Q: What surface of the target does this antibody cover?

A: The target is a carrier domain-containing protein from an Anaerolineales bacterium. The antibody Fv covers an acidic loop and the neighbouring helices, where hydrophobic side chains lie among polar ones. All structures and outcomes here are computed, with no binding measurements behind them.

Q: The target sequence is: MSMQTVNMAQIQTTLLDVLSNLAPEKDLSLYESNTGIQEALDIDSFDYLNFLIELESLYGVAVPEADYDQLVTLDDVVDYLLDRL

The starting design is: VH: QVQLVQSGAEVKKPGASVKVSCKASGYTFTRHDINWVRQAPGQGLEWIGWINAGSGSAKYNEKFKGRVTMTRDTSISTAYMELSRLRSDDTAVYYCATLLLGEGNLQQYWGQGTLVTVSS VL: DIQMTQSPSSLSASVGDRVTITCKASQNIYNGLAWFQQKPGKAPKALIYSASILQSGVPSRFSGSGSGTDFTLTISSLQPEDFATYYCQQLRSYPRTFGQGTKLEIK

The predicted pose of the binder on its target:
């Protein structure tokens, strides 16, 4: 089976659901996917670490600490996953 | 070389306010948050809240909501926690802490603590 | 609020012993748990994030396990510098809450 059947829209929807659980007080319809996740959602570094760990669980894609600096915006995360799925 | 250096010990009377400072160095202050935690003598740890050092947005433990205000001054990389209407059971050591994520490490740093004593 | 209950509240052990400390959450916190060490008069020092991820610079004799509601900190061979109080903290929801602590003393 090919992981490549998962598309950008499906990943984005799933990630937005994850983010809504981390920041339930935020209106994610206002979130611009090319802006910083932590800044836009006012979540702390522990929340962001939990988000990154959940990505590994959801998609089976390893996200090593060395890559964390690449993962600032939702677009960054979607692209990262697509390259590895 | 990451450091969080807190202001000195304070003695206050009930009903007063205290403002504890936490000066950060060795990392990009505005890209991270500062958490505040306290510990009464002989007791465990209690989370007070955190502030986003970049945006200035804060979240507080509801136990302290209405009495606590967290602010920061980005020009001097310093966070502040002010607790008002002090009671004797606010006597504690107050700590600031930060988790550095994505600046080449995953590591938490703590200030040295600030003893606040509230007595009549 | 999510309550965190540590066991035991205190224990005595000898250098070289294997020690386990447990932490139980009142509801599912997944892997959102950190472990801290604190010595008298000092700030807490983080040991472990996300239940099992060791912070850089922490000796490999420390390890964490568990998920959901039941978590364990293990010290595989105690050293003299390990005598301290240990806290868990849940980081899944607000307010962040700590366990009551476990004091590890020299036997």
């Amino acid at each position: 089976m090919s992981m490549q059947t998962v598309n950008m829209a499906q990943i984005q929807t799933t990630l937005l659901d994850v983010l809504s659980n981390l920041a339930p007080e935020k209106d994610l319809s206002l979130y611009e996917s090319n802006t910083g996740i932590q800044e836009a959602l006012d979540i702390d570094s522990f929340d962001y670490l939990n988000f990154l760990i959940e990505l590994e669980s959801l998609y089976g894609v390893a996200v090593p600490e060395a890559d964390y600096d690449q993962l600032v915006t939702l677009d960054d995360v979607v692209d990262y996953l697509l390259d590895r799925l | 070389q990451v450091q969080l250096v807190q202001s000195g010990a304070e003695v206050k009377k009930p009903g007063a306010s205290v403002k504890v400072s936490c000066k950060a160095s060795g990392y990009t202050f505005t890209r991270h948050d500062i958490n505040w935690v306290r510990q009464a003598p002989g007791q465990g740890l209690e989370w007070i809240g955190w502030i986003n050092a970049g945006s200035g947005s804060a979240k507080y433990n509801e136990k302290f909501k209405g009495r606590v205000t967290m602010t920061r001054d980005t020009s001097i990389s310093t966070a502040y926690m002010e607790l008002s209407r002090l009671r004797s059971d606010d006597t504690a050591v107050y700590y600031c802490a930060t988790l550095l994520l994505g600046e080449g490490n995953l590591q938490q740093y703590w200030g040295q603590g600030t003893l606040v004593t509230v007595s009549s | 609020d999510i309550q965190m209950t540590q066991s035991p509240s205190s224990l005595s052990a000898s250098v070289g012993d294997r020690v386990t400390i447990t932490c139980k959450a009142s509801q599912n916190i997944y892997n959102g748990l950190a472990w801290f060490q604190q010595k008298p008069g000092k700030a807490p020092k983080a040991l472990i994030y996300s239940a099992s991820i060791l912070q850089s610079g922490v000796p490999s004799r420390f390890s964490g396990s568990g998920s959901g509601t039941d978590f364990t900190l293990t010290i595989s061979s105690l050293q003299p510098e390990d005598f301290a109080t240990y806290y868990c903290q849940q980081l899944r929801s607000y307010p962040r809450t700590f366990g009551q602590g476990t004091k590890l003393e020299i036997k």

How do they meet?

A: Binder residues carry VH or VL and are numbered sequentially along each chain; the others are the target's. CDR-H2 faces the loop around D42, CDR-H3 lies across S45, F46, L49 and Y68, and CDR-L3 reaches D44, F46, D47 and N50. Each variant is compared with the working design, the best up to that point.

Q: What does VH G104Q do?

A: It ranks about the same and is not kept. This CDR-H3 glycine only grazes D69, and glutamine finds no lasting partner. A backbone hydrogen bond from VL L91 to N50 also disappears, at no evident cost.

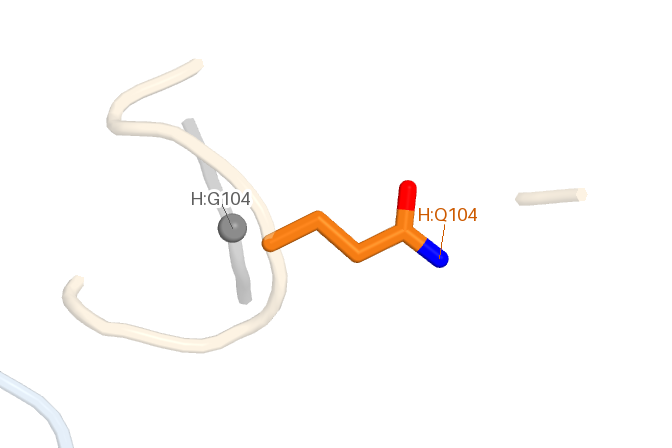
VH G104Q, with no target residue near enough to draw; close-ups show the old side chain in gray, the new in orange and target residues in blue. Each close-up shows one of several predicted models, with close polar atoms joined by dashes; the text goes by what most predictions agree on, which may be fewer bonds.

Q: What about VL I53P, in CDR-L2?

A: It is predicted to be tolerated, but brings no gain and is dropped. Proline loses the isoleucine's packing against the target's own I53. Elsewhere, VH Q108 replaces VL Y49 against F46, and hydrogen bonds form from VL Y49 to E65 and from the VH E103 backbone to D69, perhaps compensating.

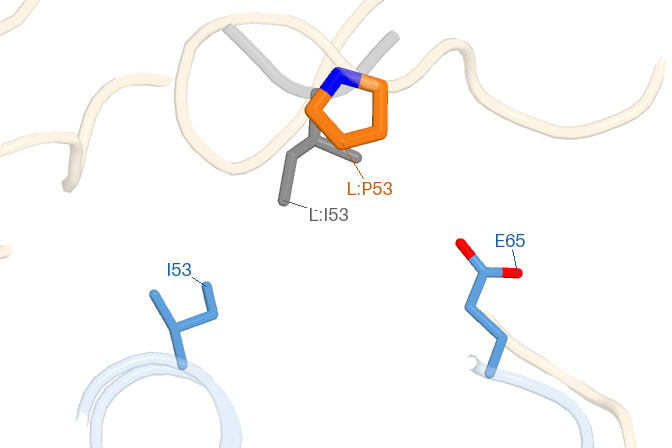
VL I53P with target I53 and E65.

Q: And VL I53V?

A: The ranking is essentially unchanged, so isoleucine stays. The shorter valine hardly reaches target I53, and the VL L91 bond to N50 is lost. Together with proline, this suggests that the hydrophobic contact here contributes little.

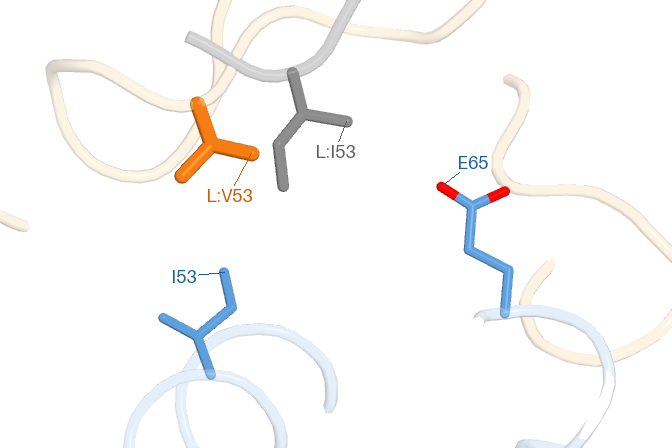
VL I53V with target I53 and E65.

Q: How does VL R96F fare?

A: It ranks worse and is set aside. The CDR-L3 arginine forms salt bridges with D44 and D47, whereas the phenylalanine variant has no reliably predicted binding arrangement. Those carboxylates probably need a positive partner, which a neutral ring cannot supply.

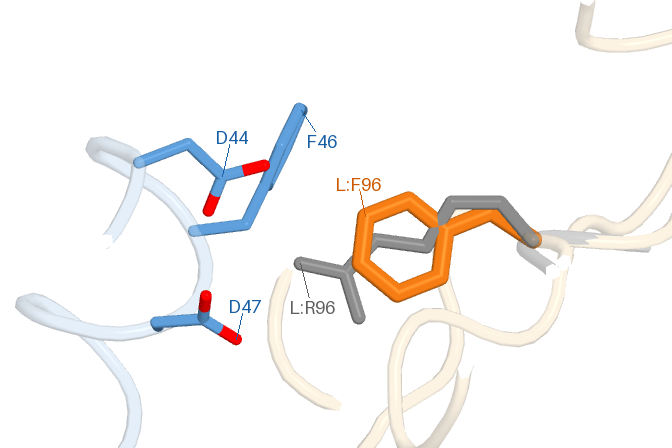
VL R96F, laid onto the earlier design's pose, with target D44, F46 and D47.

Q: What happens with VL L91Y?

A: This variant is predicted to bind more tightly and becomes the working design. Leucine, in CDR-L3, rests against F46 and hydrogen-bonds to N50 through its backbone. Tyrosine retains both interactions and also packs against N50, so its broad ring plausibly covers this helix face more fully.

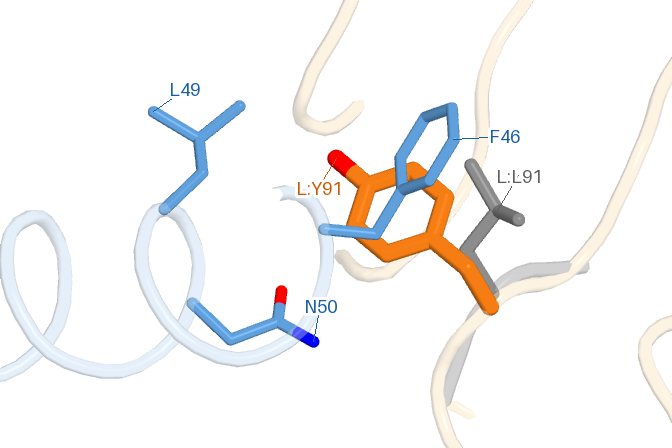
VL L91Y with target F46, L49 and N50.

Q: Does VH R31E change anything?

A: It ranks level with the working design and is not adopted. The CDR-H1 arginine merely brushes V72, and glutamate makes no consistent contact. The position seems too peripheral for a charge reversal to matter, even against an acidic target.

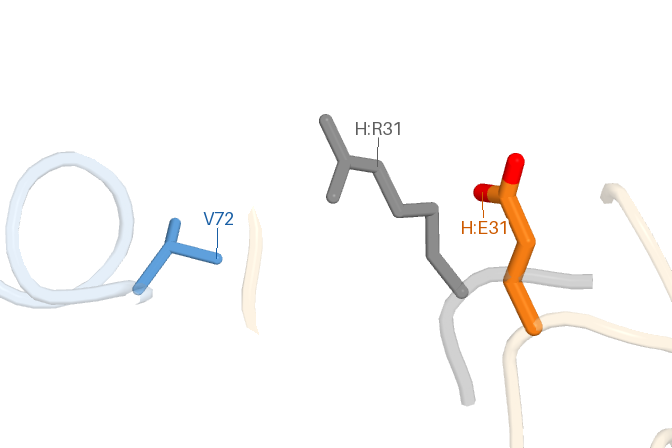
VH R31E with target V72.

Q: What about VH N35Y + VL Y94L + VL R96A?

A: The combination is predicted to be severely damaging and is discarded. Beforehand, VH N35 lies at the edge of D44, VL Y94 hydrogen-bonds to D47, and VL R96 pairs with both aspartates. Afterwards, the complex cannot be placed with confidence. Removing polar partners from the aspartates is a likely cause, but the substitutions' individual shares are unknown.

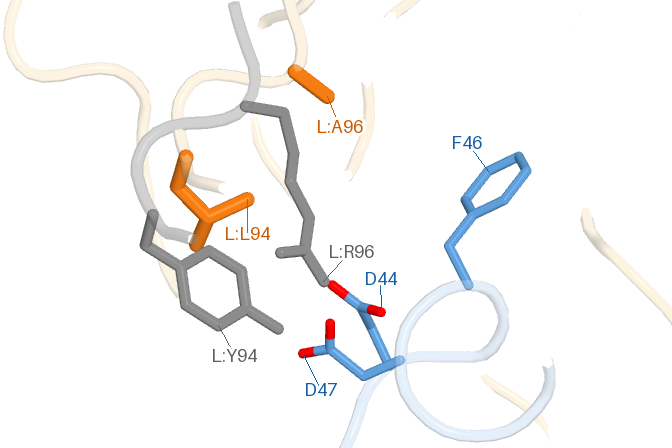
VL R96A and VL Y94L with target D44, F46 and D47.

Q: What is the effect of VH N52L, in CDR-H2?

A: It ranks higher and is carried forward. Asparagine hydrogen-bonds to D42; leucine gives that up for light contact with Q38, E39, D42, I43 and D44. These contacts do not clearly explain the gain, though a moderately sized nonpolar group may settle well against the loop.

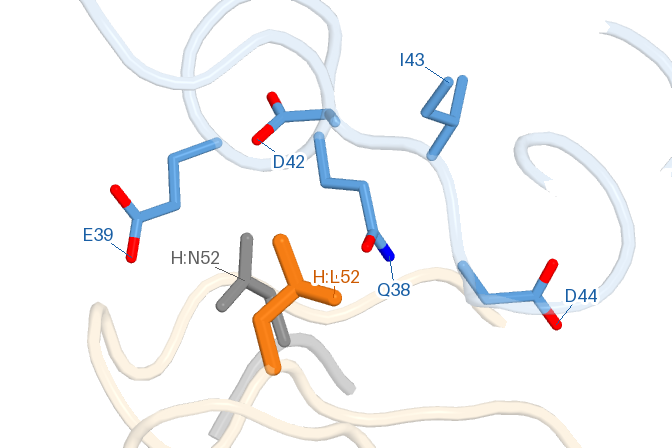
VH N52L with target Q38, E39, D42, I43 and D44.

Q: And VL R96N?

A: It is predicted to bind far more weakly, so arginine stays. The salt bridges to D44 and D47 give way to a faint contact with D44. VL Y91 also loses its backbone bond to N50, and VL Y94 its packing on D47, while VH S55 gains packing on E39 and VL I53 on target I53. Like phenylalanine, asparagine lacks arginine's charge and reach, and polarity alone appears insufficient.

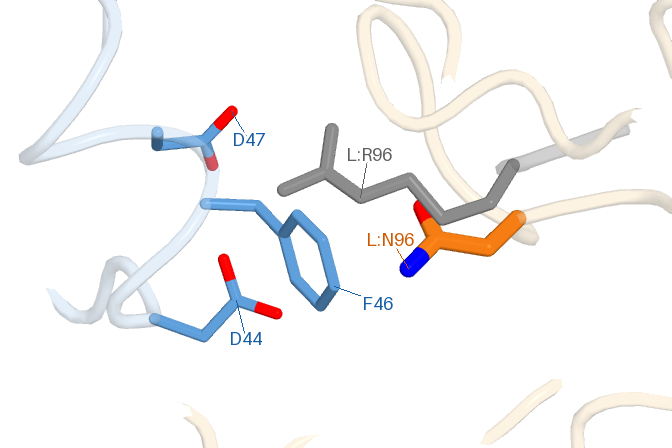
VL R96N with target D44, F46 and D47.

Q: How does VL Y94K compare?

A: It ranks lower and is not retained. This CDR-L3 tyrosine both hydrogen-bonds to D47 and packs against it, while lysine offers a salt bridge without the packing. With VL R96 already paired to D47, another positive charge may be worth less than the ring.

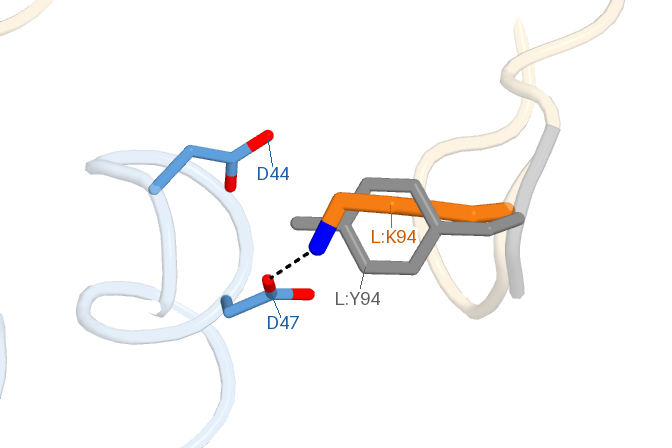
VL Y94K with target D44 and D47.

Q: What comes of VH N105G + VL G32A + VL I53K?

A: Together they are predicted to be advantageous, and all enter the working design. VH N105 in CDR-H3 has no stable contact, while glycine just reaches E65. VL A32 in CDR-L1 skims N50, as glycine does. VL I53 by now only grazes target I53 and E65; lysine packs against target I53, presumably through its hydrocarbon stem, and shows no salt bridge. The framework residue VL Y49 also trades its F46 contact for packing and a hydrogen bond with E65. The gain cannot be assigned to any one substitution.

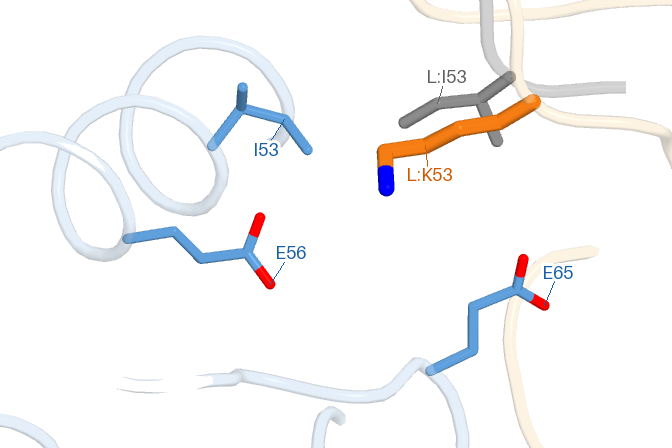
VL I53K with target I53, E56 and E65.

Q: What about VH L52W + VH G104H + VH G105H?

A: This set is predicted to impair binding and is left out. VH L52 now packs on E39 and D42, whereas tryptophan lies against Q38 and E39. The histidines make only marginal contact, both with E65 and VH H104 also with A66, adding little over the glycines. A new salt bridge from VH K59 to E25 does not make up the difference. Extra bulk may disturb either CDR, but the effects cannot be separated.

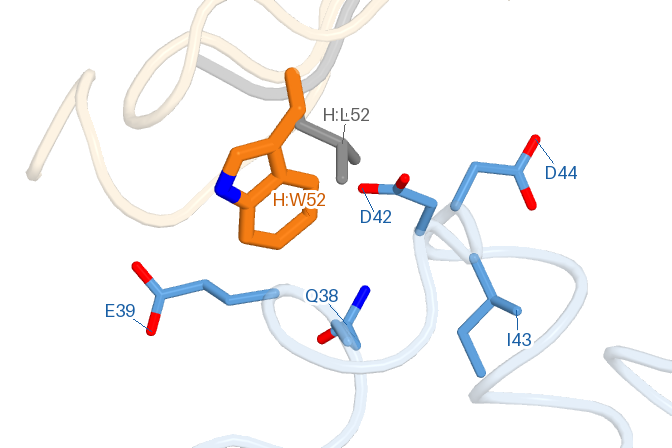
VH L52W with target Q38, E39, D42, I43 and D44.

Q: And VH S55A + VH L106E + VL Y91F?

A: The variant ranks worse, leaving the working design as it is. VH S55 in CDR-H2 hydrogen-bonds to E39, while alanine only brushes D42. VH L106 in CDR-H3 packs on L49, E65 and Y68 and bonds to E65 through its backbone; glutamate keeps just a slight contact with the like-charged E65. VL F91 preserves the tyrosine's contacts and adds L49 and target I53. Nearby packing shifts too, with VH W50 leaving D42 and VL K53 leaving target I53, while VH L52, VH L99 and VL N31 gain contacts. The VH substitutions look the likelier cause, although none is tested alone.

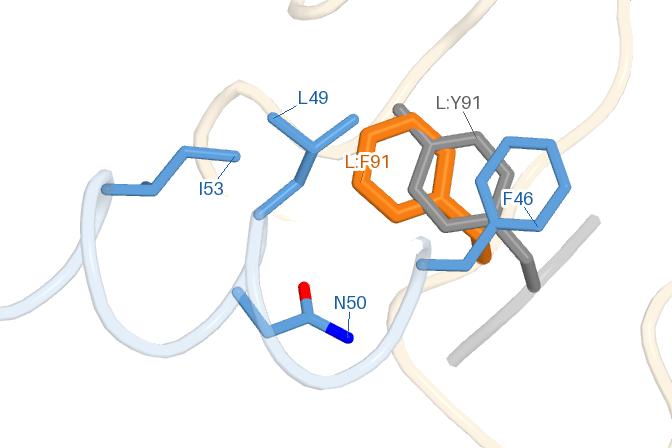
VL Y91F with target F46, L49, N50 and I53.

Q: What does VL Y91E do?

A: Weaker binding is predicted, and tyrosine stays. Glutamate retains the F46 contact and the backbone bond to N50 but no longer packs against N50. That is the packing tyrosine adds over leucine, which supports its value. A carboxylate beside F46 may also be costly to strip of water.

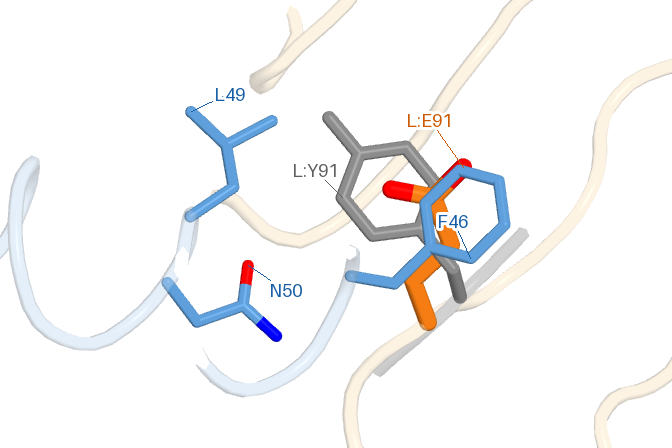
VL Y91E with target F46, L49 and N50.

Q: What about VH G102N?

A: It ranks neither higher nor lower and is not taken up. The CDR-H3 glycine sits loosely by Y68 and D69. Asparagine adds a hydrogen bond to the Y68 backbone, but VL Y49 loses its packing on E65, and the changes may cancel.

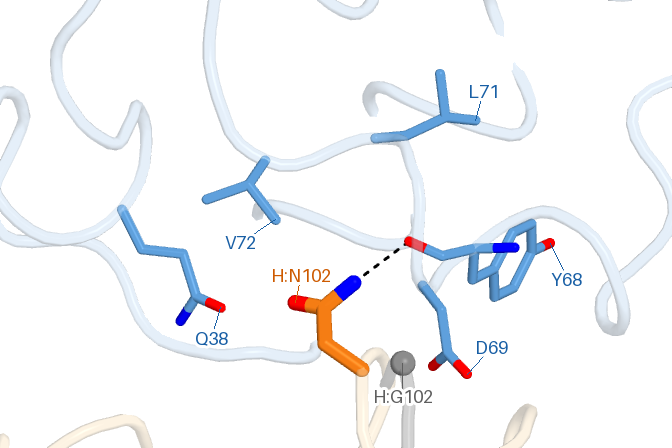
VH G102N with target Q38, Y68, D69, L71 and V72.

Q: Which design is best overall?

A: The one carrying VH N52L + VH N105G + VL G32A + VL I53K + VL L91Y. It ranks far better than the start, and its interface is predicted with confidence.

Its sequence is: VH: QVQLVQSGAEVKKPGASVKVSCKASGYTFTRHDINWVRQAPGQGLEWIGWILAGSGSAKYNEKFKGRVTMTRDTSISTAYMELSRLRSDDTAVYYCATLLLGEGGLQQYWGQGTLVTVSS VL: DIQMTQSPSSLSASVGDRVTITCKASQNIYNALAWFQQKPGKAPKALIYSASKLQSGVPSRFSGSGSGTDFTLTISSLQPEDFATYYCQQYRSYPRTFGQGTKLEIK

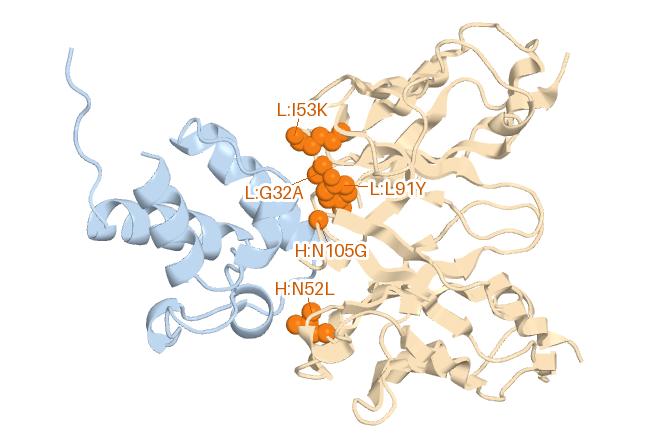
The final complex, with the target pale blue, the binder pale orange and side chains that differ from the start as orange spheres.

Q: So what does this target want from a binder?

A: The predictions most clearly favor arginine at VL 96, bridging D44 and D47, with tyrosine at VL 94 beside it. They favor tyrosine at VL 91, covering F46 and N50, and leucine at VH 52, against E39 and D42.

The modelled interface also rests on VH L99, VH L101 and VH L106 across the patch formed by F46, L49 and Y68, and on VL Y49 at L49 and E65. VH W50 packs on the acidic loop, while VH D33, VH S55 and VH S57 hydrogen-bond to S45, E39 and D42 respectively. None of these is varied alone. VH 31, VH 102, VH 104 and VL 53 tolerate the single substitutions tried.

The predictions argue against neutral replacements at VL 96, lysine at VL 94 and glutamate at VL 91. Less certainly, since the evidence comes from combinations, they disfavor bulky rings at VH 52, VH 104 and VH 105, loss of the VH 55 hydroxyl, and an acid at VH 106 next to E65.